Researcher: This site is a chemical patchwork. The target is the 50S ribosomal protein L2 from Heterosigma akashiwo, possibly one domain of it, and its exposed face is mostly helical. Greasy and aromatic side chains lie among acidic and basic ones, so a binder must bury the first group without stranding charges beside the second. The binder is a nanobody. Here are the two chains, each numbered sequentially from its first residue.

Target, L2: MSFIKNIENEFQTELTPSVIEKEILVIRKELFNLRTQKGTRQKFNAHRFKHLHHRLSQFMFIQSTKTNN
Starting nanobody: EVQLVESGGGLVQPGGSLRLSCAASGRIDNIKAMGWYRQAPGKGRELVAGINDITGETGYADSVKGRFTISRDNAKNTLYLQMNSLRPEDTAVYYCAFKLLENEGGKYSFKVYWGQGTLVTVSS

Structure prediction before any mutation:
């Protein structure tokens, strides 16, 4: 599947509980990938790591508030 | 309050190059995705290149792969499209688009912002 179709779907996706769950999983996978770079002595992108942790916190917060109704 | 301003369009001969820029202003700290669309006369708007903010994955339409390069400057909140080896069929109005995670009054949603467009004409 081409990456452009993934991006196209991204632009069309709405913020739903299932999308929030998927985003959390994608962010955790990407954080794991960044840690692998650190362990292989590749240049570690600390700004991207911090950015992804912040985004993870945002989605986890949104997930918790959507369960209150 | 987010505004996107495209620039860099113009008239160019086949085989030439152009670099489009999309400057974002306002509060843009929750970008989810960014991309360039184009709309040729009498045709629909199509995504030609995009970036996923989470994965950093880039994607290109088959018609531009190997000729166009999308990139961003995080410090300036600017999205670029380097267009090389331009062809007459690349003639279109090019639009940048940013998808944001927004909080309006405590409610979160995705919202897509569009620029006004910049015309690229490739003519022999």
């Amino acid at each position: 599947m081409s990456f452009i179709k993934n991006i196209e779907n991204e632009f069309q996706t709405e913020l739903t509980p299932s999308v929030i769950e998927k985003e959390i999983l994608v962010i955790r996978k990407e954080l794991f990938n960044l840690r692998t770079q650190k362990g292989t002595r590749q240049k570690f992108n600390a700004h991207r790591f911090k950015h992804l942790h912040h985004r993870l916190s945002q989605f986890m917060f949104i997930q918790s508030t959507k369960t209150n109704n | 309050e987010v505004q996107l301003v495209e620039s860099g369009g113009g008239l160019v001969q086949p085989g030439g190059s152009l670099r489009l820029s999309c400057a974002a202003s306002g509060r843009i700290d929750n970008i989810k995705a960014m991309g360039w669309y184009r709309q040729a006369p009498g045709k629909g708007r199509e995504l030609v290149a995009g970036i996923n903010d989470i994965t950093g994955e880039t994607g290109y339409a088959d018609s531009v792969k190997g000729r166009f390069t999308i990139s961003r400057d995080n410090a300036k909140n600017t999205l670029y499209l380097q267009m090389n080896s331009l062809r007459p069929e690349d003639t279109a109005v090019y639009y940048c688009a940013f998808k944001l995670l927004e909080n309006e009054g405590g409610k979160y949603s995705f919202k897509v912002y569009w620029g006004q467009g910049t015309l690229v004409t490739v003519s022999s």

Modeller: One caution first: the structures and the binding outcomes we discuss all come from computation, and none has been measured in a laboratory. In the starting model, binder K32 forms salt bridges with target E10 and E23, and binder D53 forms one with target R55. Binder I54 sits among target V26, I27 and L52, while binder L101, Y108 and F110 cover target L15, F59, F61 and I62. I'll call the best design so far the parent.

Researcher: Trial 1 is G59E, at the end of CDR2. G59 only grazes target F3, I4 and I7. If I were deciding whether to order this variant, would it bind better or worse than the parent?

Modeller: Worse; predicted binding drops, so the parent stays. The whole pose shifts. E59 makes only slight contact with target M1, S2 and F3, and K32 loses its salt bridge with target E10. Glutamate is larger than glycine and charged, which may be what disturbs the fit.

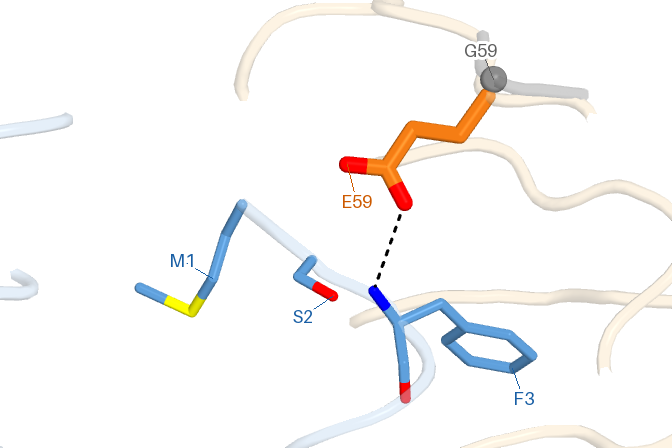
Close-up of G59E, with target residues M1, S2 and F3. Throughout, dashed lines are the polar contacts of just the one model drawn; the text follows the consensus of the predictions, so the two can differ.

Researcher: Trial 2 pairs A33F in CDR1 with G59P in CDR2. A33 rests against target F11, and G59 is the same lightly touching glycine. Is this a gain-of-affinity pair?

Modeller: No, the predicted affinity falls a long way, and the parent is unchanged. The model gives no trustworthy placement for either new residue, so I can't describe new contacts. Phenylalanine is far bulkier than alanine and may not fit there, but the pair can't separate its effect from the proline's.

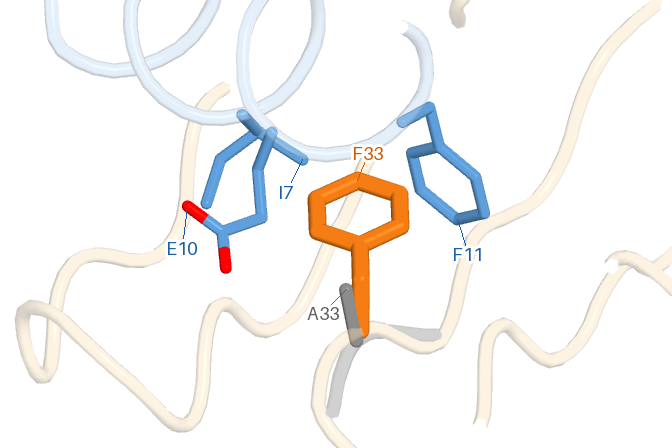
Close-up of A33F, with target residues I7, E10 and F11.

Researcher: Trial 3 combines G50H in CDR2 with Y108N in CDR3. G50 lightly meets target I4 and I7, while Y108 lies on target F61 and I62. Is this likely to hurt the interaction?

Modeller: Yes, the predictions say it hurts badly. The parent stays. Again neither new side chain is placed reliably. Asparagine is polar and has no ring to offer target F61 and I62, a plausible cause, though the histidine may share the blame.

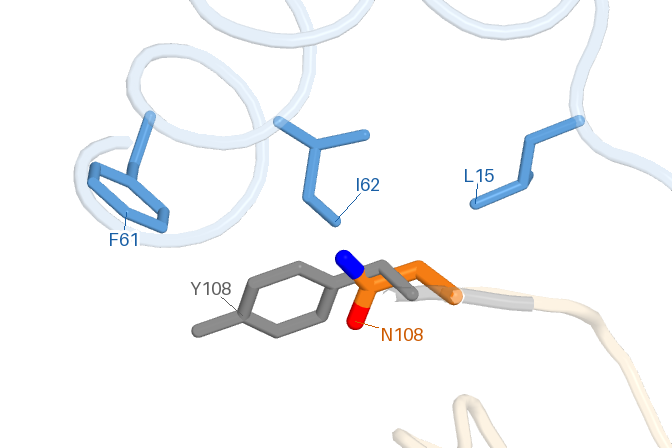
Close-up of Y108N, with target residues L15, F61 and I62.

Researcher: Trial 4 is N52K with T58I, both in CDR2. N52 has slight contact with target I7 and E10, and T58 with F3. Better or worse than the parent, if I had to choose one to order?

Modeller: Better; binding is predicted to improve, and both mutations enter the parent. K52 now hydrogen-bonds to target N6 and lies along N6, I7 and E10. I58 still makes only light contact, with F3 and I7. Lysine's length and positive charge suit a spot near acidic E10, but the trial doesn't say which mutation matters.

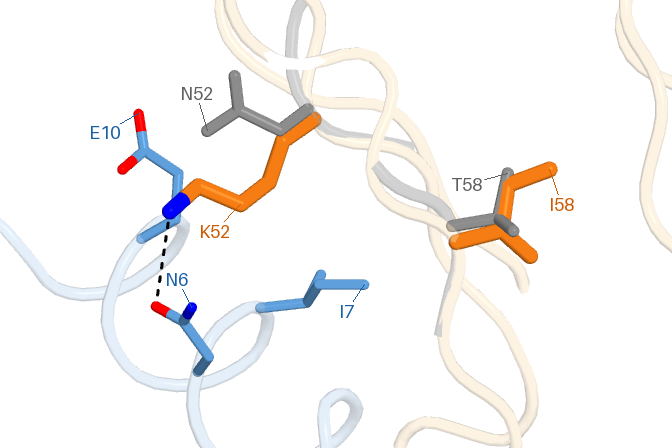
Close-up of N52K and T58I, with target residues N6, I7 and E10.

Researcher: Trial 5 takes two CDR3 positions, K99R and Y108L. The K99 side chain hydrogen-bonds to the backbone of target E10 and T13 and lies on E10 and F11. Y108 covers F61 and I62. Does this pair gain affinity?

Modeller: No, it is predicted to reduce affinity severely, so the parent holds. R99 keeps those backbone hydrogen bonds and adds one to target F11. L108 still meets I62 but not F61, and nearby L101 loses target L15. Giving up the aromatic ring at 108 is a possible reason, though arginine's part isn't isolated.

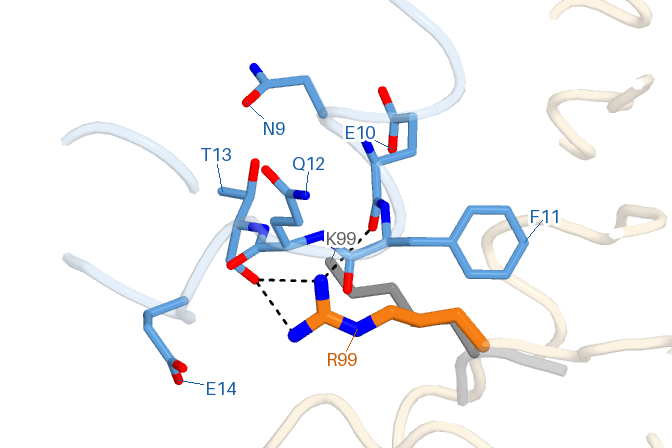
Close-up of K99R, with target residues N9, E10, F11, Q12, T13 and E14.

Researcher: Trial 6 has Y108L again, now with G35R at the end of CDR1. G35 just touches target F11, and Y108 still covers F61 and I62. Would you expect this to damage the interaction?

Modeller: Yes, heavily, according to the predictions. The parent is kept. Neither new residue has a dependable position. Arginine is large and charged where glycine had been, and leucine again removes the ring, so either could contribute.

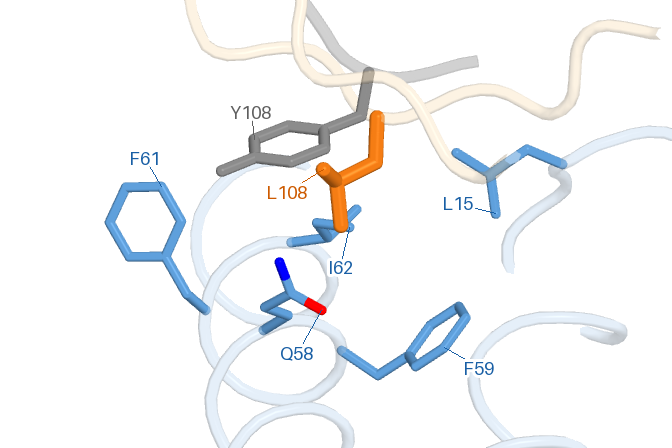
Close-up of Y108L, with target residues L15, Q58, F59, F61 and I62.

Researcher: Trial 7 is I54G with E57Q in CDR2. I54's side chain nestles against target V26, I27, L52 and R55, and its backbone hydrogen-bonds to R48. E57 lightly meets F3, N6 and I7. Would this variant bind better or worse?

Modeller: Worse, by prediction, and the parent remains. G54 keeps the backbone hydrogen bond but loses every side-chain contact. Q57 settles on target F3, and L101 again loses L15. The likely cost is the missing greasy side chain at 54, although E57Q came along with it.

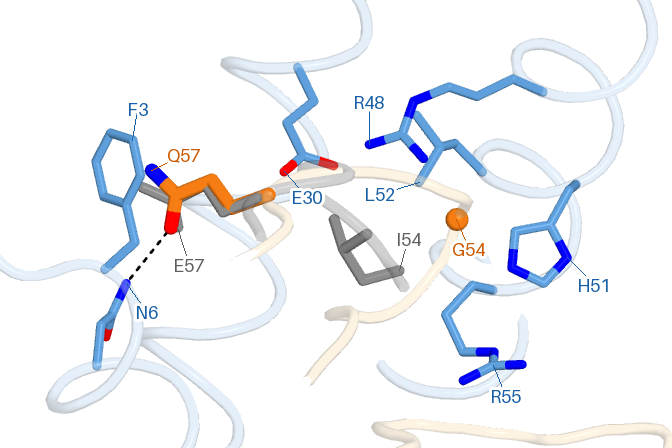
Close-up of I54G and E57Q, with target residues F3, N6, E30, R48, H51, L52 and R55.

Researcher: Trial 8 changes position 54 alone, I54V. The parent's isoleucine has the contacts you've just heard. Is valine a gain?

Modeller: No, predicted affinity is about the same, so the parent doesn't change. V54 keeps target V26, I27 and L52 and the backbone hydrogen bond to R48, losing only R55. Valine is slightly smaller but still nonpolar, which probably explains the tolerance.

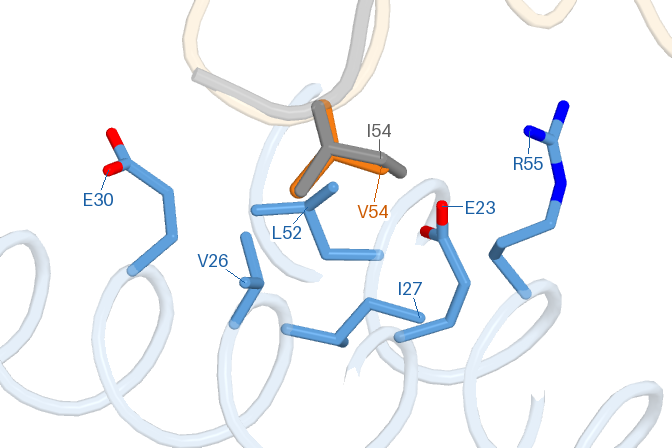
Close-up of I54V, with target residues E23, V26, I27, E30, L52 and R55.

Researcher: Trial 9 is K52S, back in CDR2. K52 hydrogen-bonds to target N6 and lies along N6, I7 and E10. Does losing the lysine hurt?

Modeller: Probably not; the predicted interaction stays about the same, and the parent keeps K52. S52 hydrogen-bonds to target E10, and neighbouring D53 gains contact with H51. The small polar side chain may compensate through that new bond. It also means K52 isn't clearly what made trial 4 succeed.

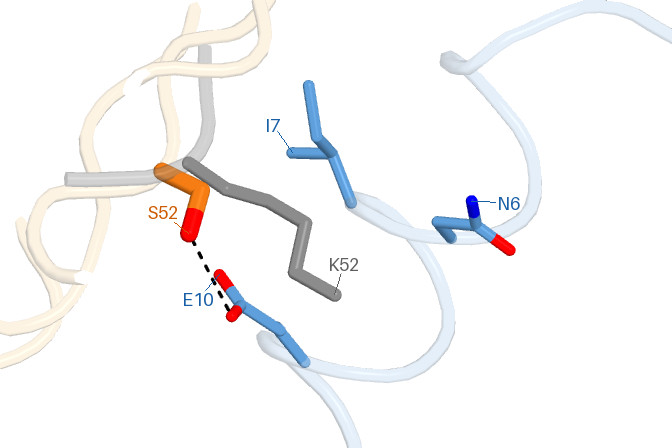
Close-up of K52S, with target residues N6, I7 and E10.

Researcher: Trial 10 is D29Q in CDR1. D29 touches the target through its backbone, which hydrogen-bonds to R55. Would you order it over the parent?

Modeller: There's no predicted reason to: it comes out about level, and the parent stays. Q29 has no lasting contact with the target. The hydrogen bond that disappears is probably worth little here.

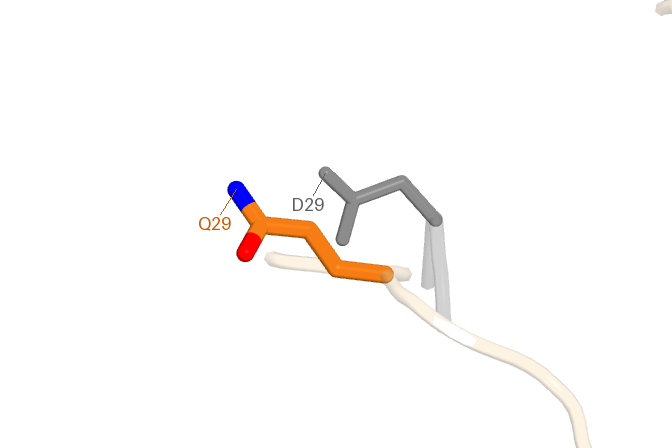
Close-up of D29Q, with no target residue near enough to be drawn.

Researcher: Trial 11 joins F110Y and V112P in CDR3. F110 is surrounded by target T13, E14, L15, V19 and F59, and V112 sits on F11. Is this a gain-of-affinity pair?

Modeller: No, affinity is predicted to be essentially unchanged, and the parent carries on. Y110 keeps all those neighbours but V19 and adds a hydrogen bond to target E23. P112 loses F11. Tyrosine keeps the aromatic ring, which may be why the swap is tolerated, unless two opposing effects cancel.

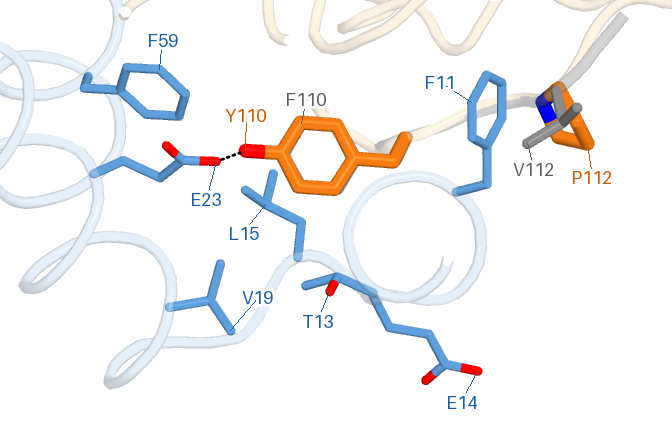
Close-up of F110Y and V112P, with target residues F11, T13, E14, L15, V19, E23 and F59.

Researcher: Trial 12 tries K52R. K52 has the same contacts with target N6, I7 and E10 as before. Is arginine likely to harm binding?

Modeller: No, the prediction is roughly equal binding, with the parent unchanged. R52 forms a salt bridge with target E10 and still covers I7, while binder E57 picks up a hydrogen bond to N6. The positive charge is conserved, which fits the flat result.

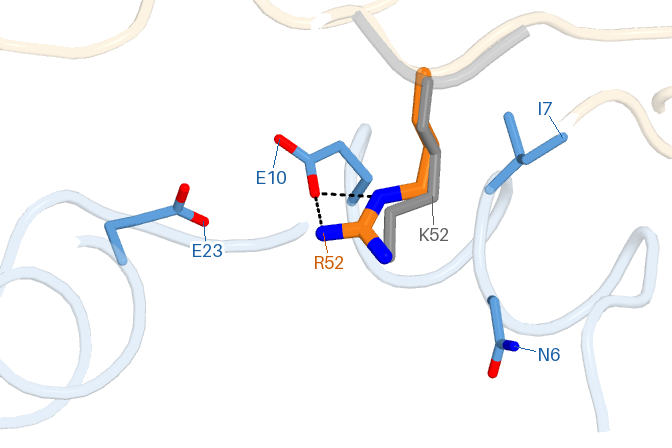
Close-up of K52R, with target residues N6, I7, E10 and E23.

Researcher: Trial 13 is G56L in CDR2 with Y108W in CDR3. G56 slightly touches target R48, and Y108 lies on F61 and I62. Better or worse than the parent?

Modeller: Better, by prediction, and both mutations join the parent. L56 now rests on target R48. W108 keeps I62 but not F61, and Y37 and I54 each lose a contact, with F11 and V26. Unlike asparagine or leucine, tryptophan keeps an aromatic surface at 108. How much is owed to L56 remains open.

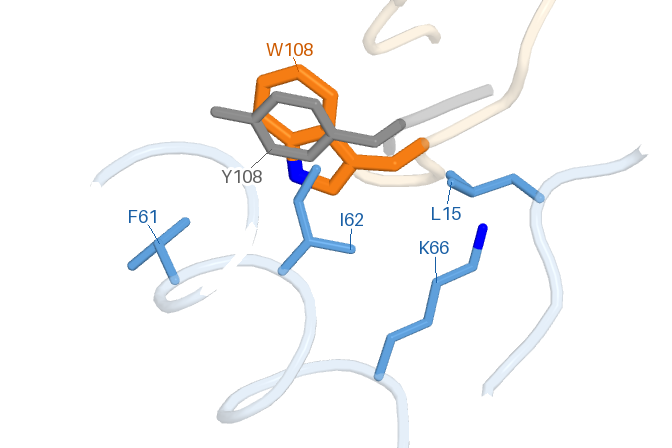
Close-up of Y108W, with target residues L15, F61, I62 and K66.

Researcher: Trial 14 is K32E in CDR1, a charge reversal. K32 forms salt bridges with target E10 and E23 and also lies against E23 and F59. Does this gain affinity?

Modeller: Yes, affinity is predicted to improve, and E32 enters the parent. E32 forms a salt bridge with target R55, and K99 now forms one with E10. Against that, E32 sits near the like charges of E10 and E23, and I54 loses L52 and R55. The new charge pairs may outweigh the repulsion, but the contacts alone wouldn't have settled it.

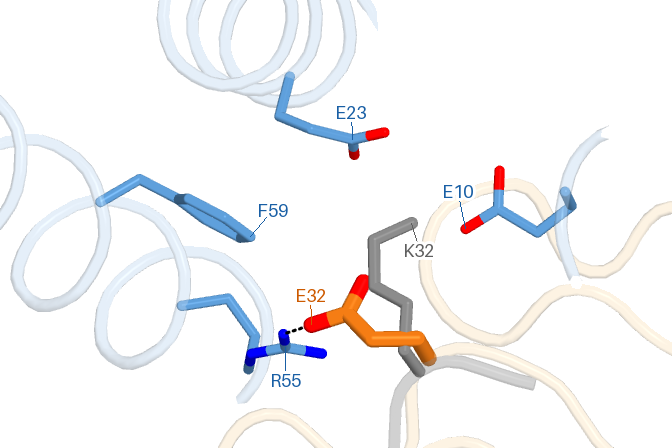
Close-up of K32E, with target residues E10, E23, R55 and F59.

Researcher: Trial 15 returns to CDR2 with K52S and D53M. K52 lies on target I7 and E10. D53 hydrogen-bonds to H51 and forms a salt bridge with R55. Is this likely to hurt?

Modeller: Yes, it is expected to weaken binding, so the parent stands. M53 only skims target R48 and H51, S52 has slight contact with I7 and E10, and K99 loses its salt bridge with E10. Methionine has no charge to pair with R55. K52S alone was neutral, which points towards D53M, but that was on an earlier parent.

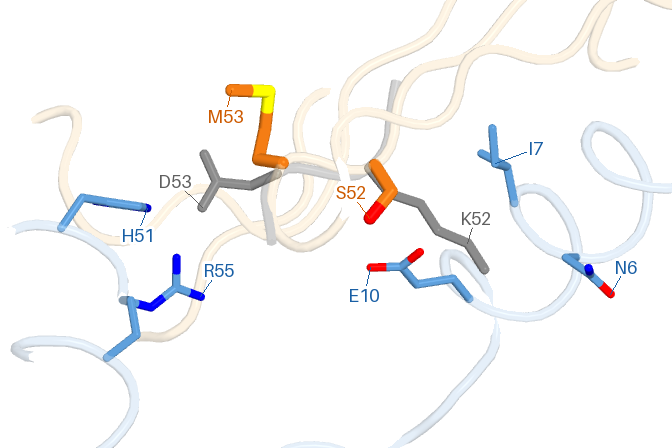
Close-up of D53M and K52S, with target residues N6, I7, E10, H51 and R55.

Researcher: Trial 16 is F98Y with K99T in CDR3. F98 brushes target F11. K99 hydrogen-bonds to the backbone of E10 and T13, lies on E10 and F11, and forms a salt bridge with E10. Should I order it over the parent?

Modeller: The predictions advise against it: binding gets worse, and the parent stays. T99 keeps only its contacts with target E10, without the salt bridge. Y98 touches F11 as lightly as F98 did. K52 gains a salt bridge with E10, evidently not enough. Threonine's shorter, uncharged side chain is the likelier problem, though the two weren't separated.

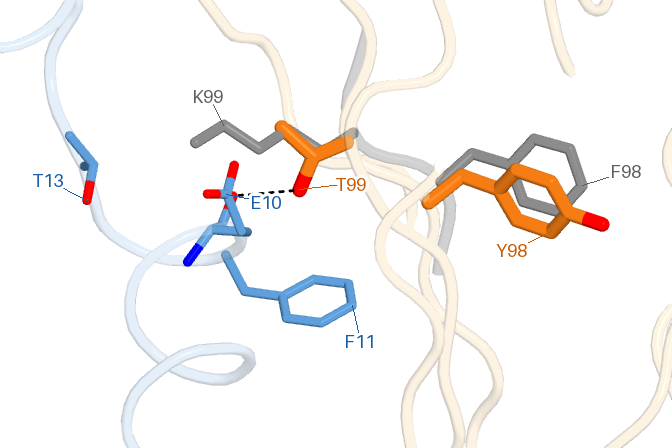
Close-up of K99T and F98Y, with target residues E10, F11 and T13.

Researcher: Trial 17 is F98V and S109Y, also in CDR3. F98 brushes target F11, and S109 brushes L15. Is this a gain?

Modeller: No, predicted affinity is reduced, and the parent is retained. Y109 does reach target Q12, T13 and E14, but V98 touches nothing, Y37 loses F11, and K99 loses its hydrogen bond to the T13 backbone. Perhaps the large tyrosine disturbs its neighbours. New contacts don't guarantee a better design.

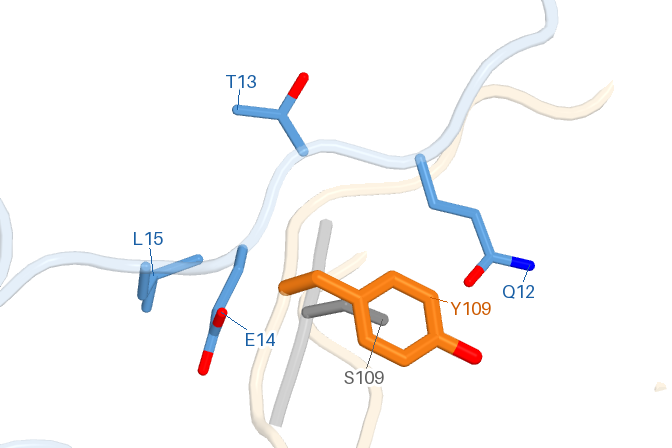
Close-up of S109Y, with target residues Q12, T13, E14 and L15.

Researcher: Trial 18 is K111Y in CDR3. K111 has no lasting contact with the target. Could changing it hurt?

Modeller: Yes, and the predicted loss is large; the parent stays. Y111 doesn't touch the target either. K99 loses its hydrogen bond to the T13 backbone and F110 loses E14, but those changes look too small to explain the result.

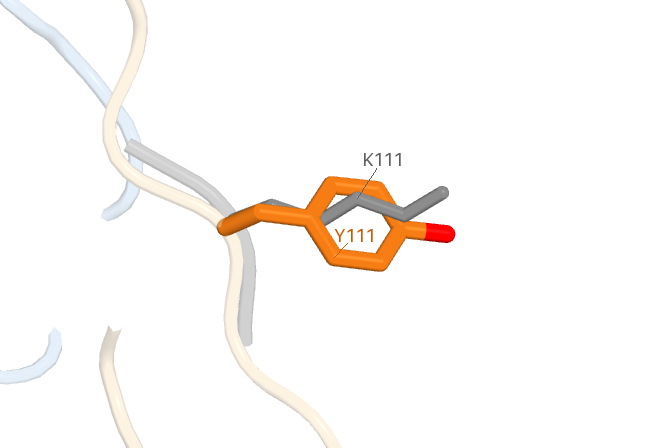
Close-up of K111Y, with no target residue near enough to be drawn.

Researcher: Which design stands at the end, and what does this target want from a binder?

Modeller: The overall best is the parent from trial 14, carrying K32E, N52K, G56L, T58I and Y108W. It is predicted to bind far better than the start, with moderate confidence in its modelled interface.

Final nanobody: EVQLVESGGGLVQPGGSLRLSCAASGRIDNIEAMGWYRQAPGKGRELVAGIKDITLEIGYADSVKGRFTISRDNAKNTLYLQMNSLRPEDTAVYYCAFKLLENEGGKWSFKVYWGQGTLVTVSS

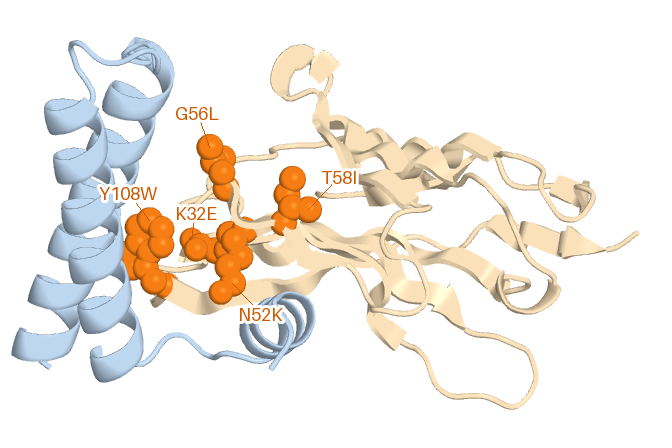
The whole final complex, target pale blue and binder pale orange, with side chains that differ from the start as orange spheres.

Modeller: As for what the predictions favor, start with the greasy contacts. Position 54 wants a branched, nonpolar side chain for target V26, I27 and L52: isoleucine and valine score alike, and glycine does worse, albeit beside E57Q. Position 108 seems to want an aromatic residue near I62, though every change there came with a partner. Position 110 accepts phenylalanine or, beside V112P, tyrosine.

Then match the charges. An acid at 53 suits target H51 and R55, and glutamate at 32 also pairs with R55. A lysine at 99 serves E10 and the nearby backbone; both replacements accompanied losses, but never alone. Position 52 is forgiving: lysine, arginine and serine come out level.

Leucine at 56 and isoleucine at 58 are worth keeping, though neither was tested alone. Avoid glutamate at 59, and be wary of bulk at 33, 35 and 50, where the evidence comes only from pairs. Leave K111 alone too, even though its contacts don't say why.